A nanobody against the repressor YvoA

A phenylalanine on one of the target's helices was the landmark of this site: several side chains of the starting nanobody gathered around its ring. The target was the HTH-type transcriptional repressor YvoA from Actinomyces. Every structure and binding effect described here was computed, not measured.

Target sequence: MSAYVPVRGAEGREVSQTRGMTTSARLRISLDSSSPEPVFSQICSAISSEVTFGRLQPGMRLPTTRALAAELQVAVNTVAKVYRELEIAGFVEGRGRQGTFIVDQSGTAGEREALRFTTSMRDLGLTREQALALVERAWG

Starting nanobody: QLQLVESGGGLVQAGGSLRLSCTASGSTDSMGWFRQGPGKEREFVAVISRNGANTYYVDSVKGRFTISRDNAKNTLYLQMNSLKSEDTAVYYCAAAAEPLSPHLYWGKGTRVTVSS

Predicted complex (target, then binder):
Amino acid sequence: MSAYVPVRGAEGREVSQTRGMTTSARLRISLDSSSPEPVFSQICSAISSEVTFGRLQPGMRLPTTRALAAELQVAVNTVAKVYRELEIAGFVEGRGRQGTFIVDQSGTAGEREALRFTTSMRDLGLTREQALALVERAWG
Amino acid sequence: QLQLVESGGGLVQAGGSLRLSCTASGSTDSMGWFRQGPGKEREFVAVISRNGANTYYVDSVKGRFTISRDNAKNTLYLQMNSLKSEDTAVYYCAAAAEPLSPHLYWGKGTRVTVSS
């Protein structure tokens, strides 16, 4: 019996499927060594675009950083940095020994901006209370 | 706010060819095409990475359609060959404005009609 996988929507959201399955993402990344774009950025764009355009769906597991680094013939640290940036941007989440997984990106623009803001405030060393106070003052 | 404007749609006979263009108001990361046929949901057609090195196509158009881009002109292309009646749809340009952005910007679409 084949599982139903409906046509992917324009929003990139996962259409309903039979739960309980873990599907490994197969990444088809070609790096252009003649491009002025750094390898790090090429990998980020390749993965994020596949999520945004719907080929990689929530719940799929990415290769390990070592496996992807070996496949692309790049440093493991480069891939690790890519996965961290994807996680900060809300595309993936690490689940410890289980690996790194694609996450649902159906949140609103407001939610995404809030995450960007709180990340920035924490990087500056502000507490939650301090960040909220700044928002109240800026809002007027 | 990134703006996308499609052009190149029209009426064409089955077996014919057509080239769609989409001009962005600024630089973009990934860009792609979706289409919506009469009475159908919008479906993915093709996507191309910023540097053009990575492309992906829905199976039904593989070998017949070619996506490409010219970053100097902020323009995305879709060359459609061997057109079939089932390719009749409104074709939409979509783009991410920046790397690692989950948000797609959309054009208004351009109509392609393939007649028998």

That phenylalanine was the target's F53. Numbering runs sequentially along each chain, without an antibody scheme, and every edit was made in the binder, on the running best.

Mutant 1. We began with S30G in CDR1 and S49N in CDR2. The binder's S30 had rested against target F53, while its S49 had no lasting partner. What the pair did to predicted binding was strengthen it, and both edits were carried forward. The nanobody shifted: G30 grazed target S49 and F53, N49 brushed the same helix, and binder R50 gained a backbone hydrogen bond to target S45. The new seating may explain the gain, but neither edit could be credited alone.

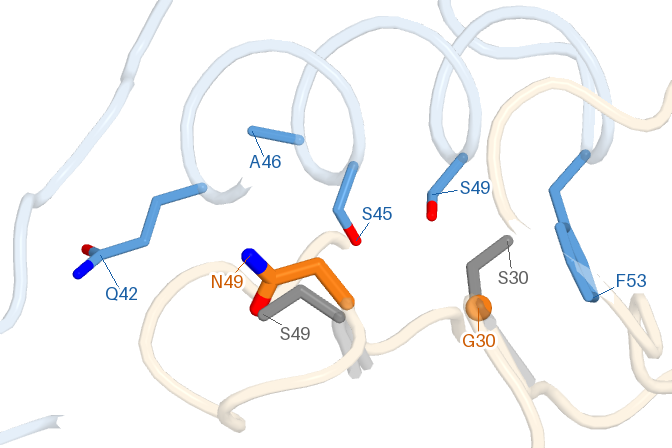
S30G and S49N near target Q42, S45, A46, S49 and F53, with old side chains gray, new ones orange and target residues blue. Each close-up shows one of several predicted models, with close polar atoms joined by dashes; a bond that most other predictions lack is treated as absent in the text.

Mutant 2. Y56R, just past CDR2, replaced a tyrosine that lay against target R28 and R55 and hydrogen-bonded to the backbone of target R13. The computed call was better, and R56 was kept. The arginine formed a salt bridge with target E50, leaned on R55 and bonded to the backbone of L27 and R28, despite R28's nearby positive charge. The benefit could have come from these bonds or simply from removing an awkward ring.

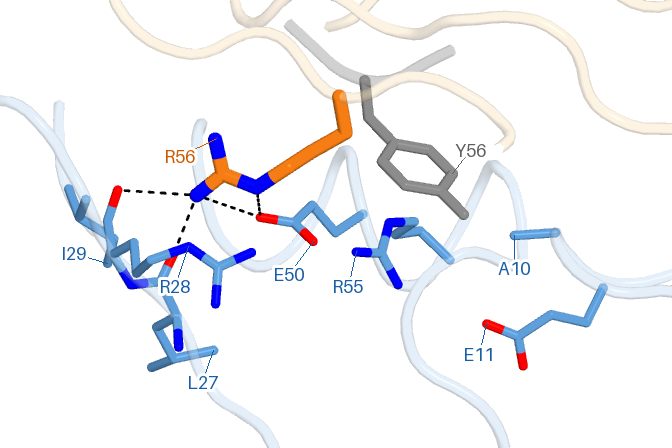
Y56R among target L27, R28, E50 and R55.

Mutant 3. E98D shortened a CDR3 acid that had no stable contact with the target. This made for a worse predicted binder, so E98 stayed. The aspartate found no partner either. Binder P99 gained contacts with target S45 and S48, but others were lost, including that of binder F44 with target F53, which suggested an indirect effect through the loop's shape.

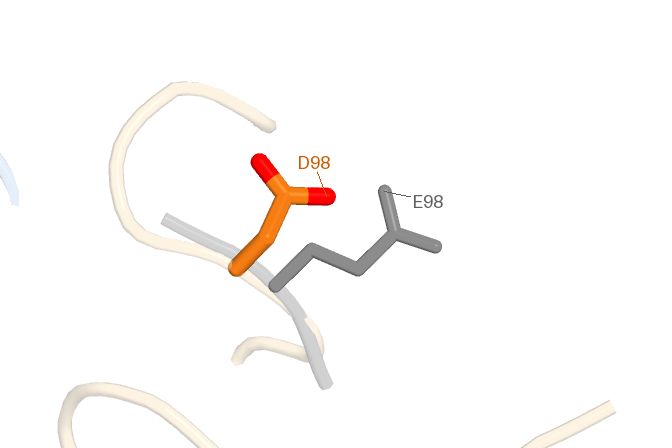
E98D, with no target residue close enough to be drawn.

Mutant 4. R50Y replaced a CDR2 arginine that paired with target E37 and bonded through its backbone to target S45. What it did to modelled binding was weaken it, and it was dropped. The tyrosine only skimmed those residues. Binder N51 picked up a hydrogen bond to target E37, apparently too little to replace what was lost.

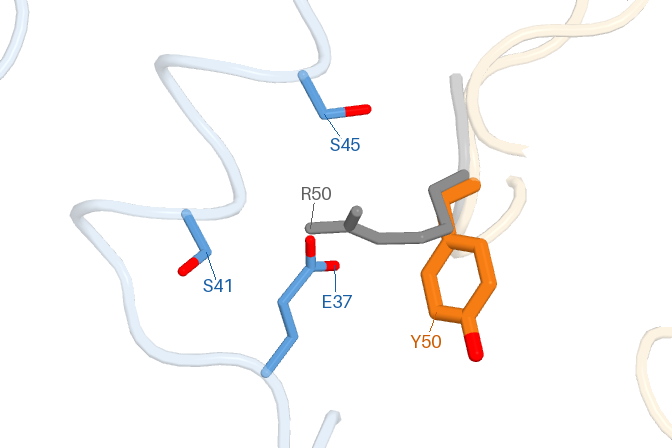
R50Y beside target E37, S41 and S45.

Mutant 5. Next door, N51K changed an asparagine that hydrogen-bonded to target Q42. The prediction came back far worse, and N51 stayed. The nanobody could no longer be placed reliably, so there were no new contacts to read. Perhaps the long, charged lysine could not reproduce a short amide's bond.

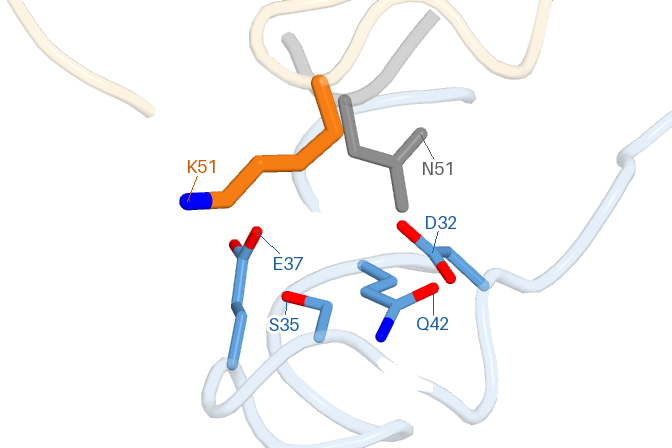
N51K with target D32, S35, E37 and Q42.

Mutant 6. P102E put an acid into CDR3, where proline had nestled against target F91 and Q105. It made for a worse binder in the prediction and was set aside. The glutamate traded those contacts for a salt bridge with target R112. An exposed charge pair was probably worth less than proline's packing and its restraint on the loop.

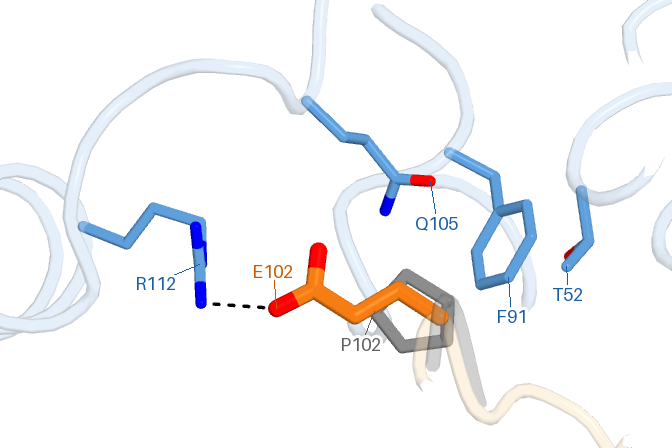
P102E near target T52, F91, Q105 and R112.

Mutant 7. A53G in CDR2 came with L104S in CDR3. The alanine had touched target S30, and the leucine target T52 and F53. Their effect on computed binding was to weaken it sharply, and neither was kept. No dependable arrangement of the complex emerged. Uncovering the target's ring was a plausible cause, although the added glycine could also have mattered.

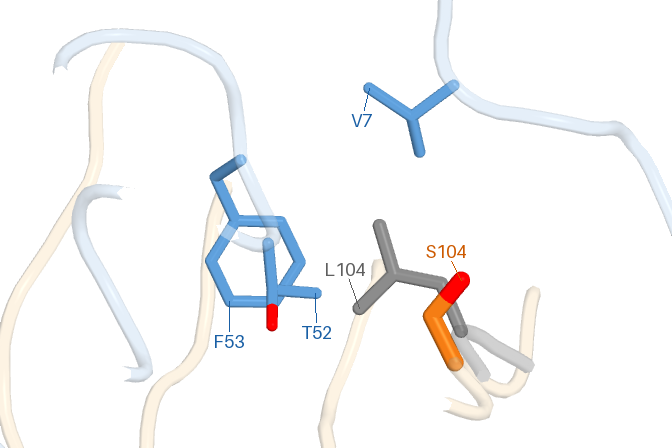
L104S beside target V7, T52 and F53.

Mutant 8. D29L in CDR1 was paired with I48H at the start of CDR2. The aspartate had hydrogen-bonded to target S45, while the isoleucine only just reached target S49. The predicted verdict was far worse, and both were discarded. With the binding position now uncertain, the lost hydrogen bond and a disturbed CDR2 base both remained possible explanations.

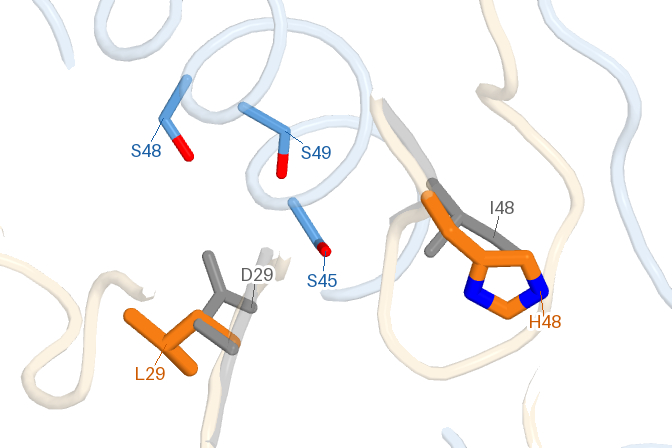
D29L and I48H, laid onto the earlier design's pose, near target S45, S48 and S49.

Mutant 9. D29Y changed that same partner of target S45 on its own. It made for a much poorer predicted binder, so D29 remained. Again the complex had no trustworthy geometry. Both replacements at this position fitted the idea that the target's serine-lined helix preferred a small polar neighbor, though only this mutant isolated the position.

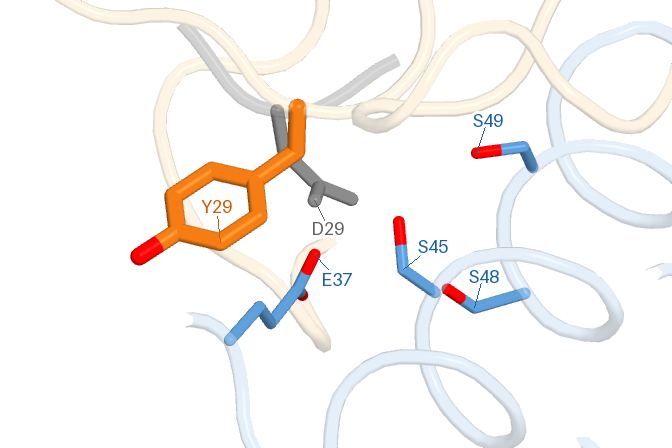
D29Y with target E37, S45, S48 and S49.

Mutant 10. G32F added a ring to the framework just after CDR1, where glycine had lightly touched target F53. What it did to expected binding was weaken it greatly, and the glycine stayed. No convincing placement was found. Most likely, the absence of a side chain had been leaving room for the target's own ring.

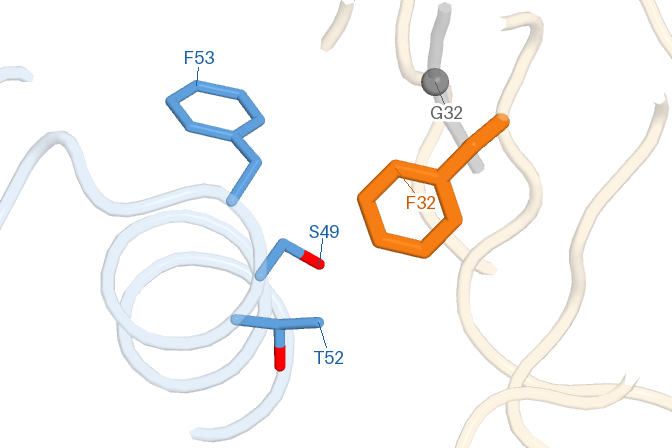
G32F facing target S49, T52 and F53.

Mutant 11. R56A removed the arginine that paired with target E50, lay along R55 and bonded to the backbone of L27 and R28. The computed call was no real difference, and the running best retained R56. Alanine still touched target E50 and R55, while binder N54 gained a hydrogen bond to that glutamate. Either this compensated, or the earlier gain had owed more to losing tyrosine than to adding arginine.

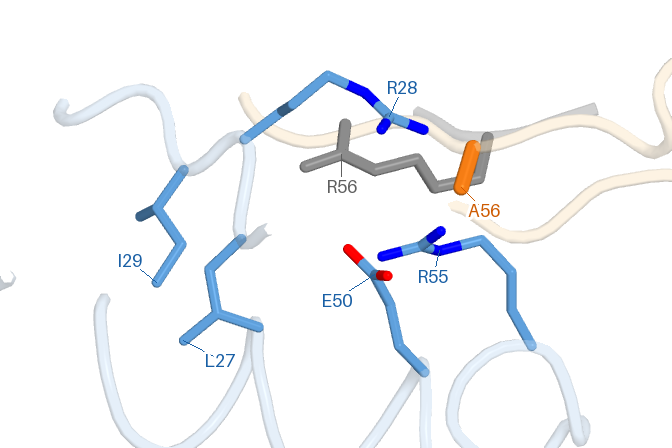
R56A among target L27, R28, I29, E50 and R55.

Mutant 12. A94G removed a methyl group at the base of CDR3 that sat against target F53. It made for an essentially unchanged binder in the prediction and was not adopted. Glycine hardly reached the ring, so this small contact seemed dispensable.

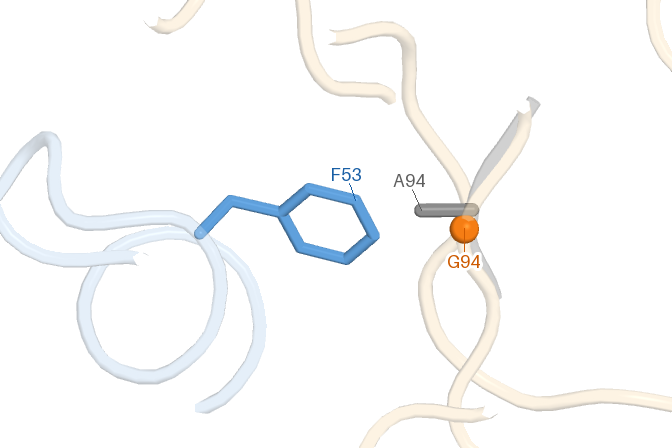
A94G next to target F53.

Mutant 13. N51L returned to the CDR2 asparagine bonded to target Q42. Its effect on predicted binding was to weaken it severely, and N51 again stayed. Leucine pressed against target E37 and Q42 but could offer no side-chain hydrogen bond, and binder N54 lost its packing against target S30. Together with the lysine result, this pointed to a need for a compact polar group.

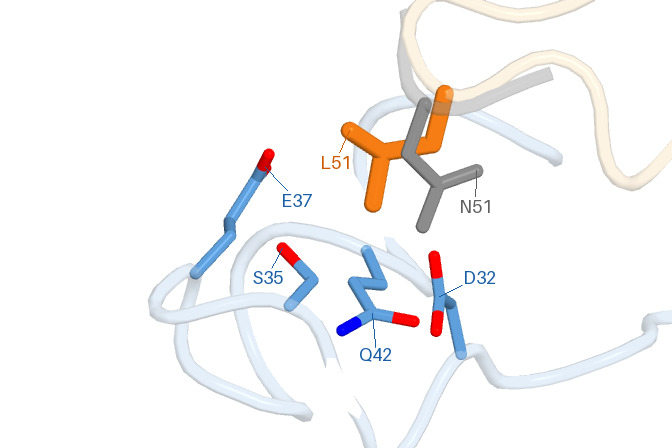
N51L with target D32, S35, E37 and Q42.

Mutant 14. P99L replaced a CDR3 proline that had no persistent target contact. The modelled verdict was better, and L99 joined the running best. Leucine settled onto target S41, C44 and S45. Binder L100 gained contact with target F91, and binder D29 added a hydrogen bond to target S48. Covering an unused patch of helix probably outweighed the contacts that binder N54 and R56 gave up.

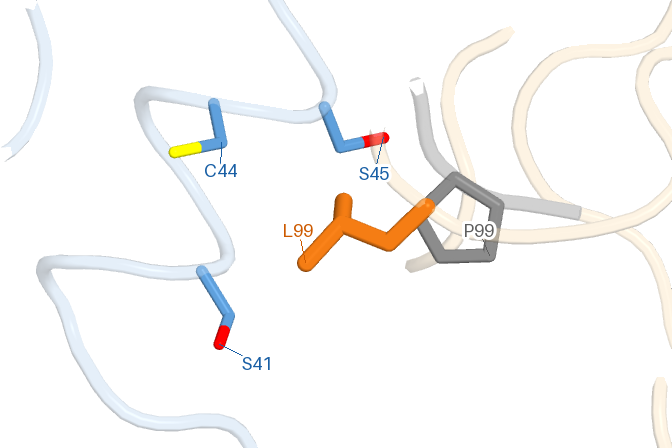
P99L beside target S41, C44 and S45.

Mutant 15. V47T swapped a methyl for a hydroxyl in a framework valine that lay against target F53. It made for a worse predicted binder, so V47 stayed. Threonine still met the ring, but binder D29 lost its packing on target S45 and its bond to target S48. A polar group presumably suited this greasy pocket less well, even in nearly the same shape.

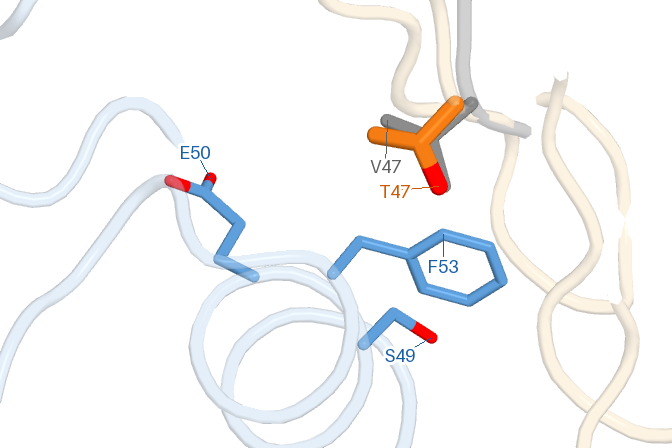
V47T near target S49, E50 and F53.

The best design overall carried S30G, S49N, Y56R and P99L. It was predicted to bind far better than the start, with a confidently modelled interface.

Final nanobody: QLQLVESGGGLVQAGGSLRLSCTASGSTDGMGWFRQGPGKEREFVAVINRNGANTRYVDSVKGRFTISRDNAKNTLYLQMNSLKSEDTAVYYCAAAAELLSPHLYWGKGTRVTVSS

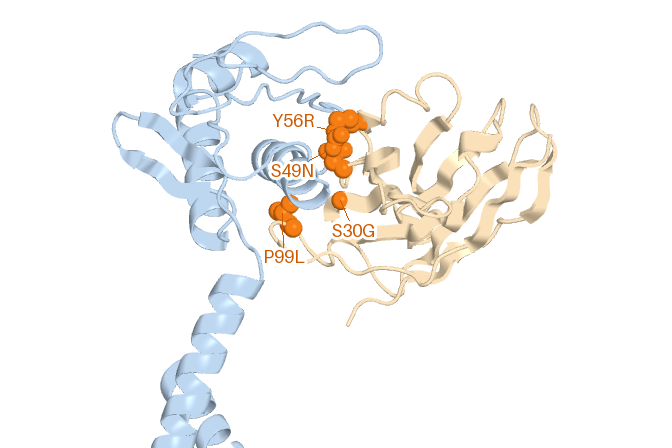
The whole final complex, with the target pale blue, the binder pale orange and side chains that differ from the start as orange spheres.

So what did this target want? The predictions favored a nonpolar cradle for its F53, built from binder F34, F44, V47 and L104, with G32 leaving space and either alanine or glycine at 94. Along the target's helix they favored short polar partners: binder D29 for target S45 and S48, and binder N51 for target Q42. The binder's G30 and N49 helped as a pair, and arginine beat tyrosine at its positions 50 and 56, although alanine served about as well at 56. In CDR3 they favored nonpolar packing, with L99 and L100 around target C44, and L100 and P102 against target F91. They argued against crowding the cradle or making it polar, putting larger side chains at binder positions 29 and 51, shortening E98, and trading P102 for a salt bridge.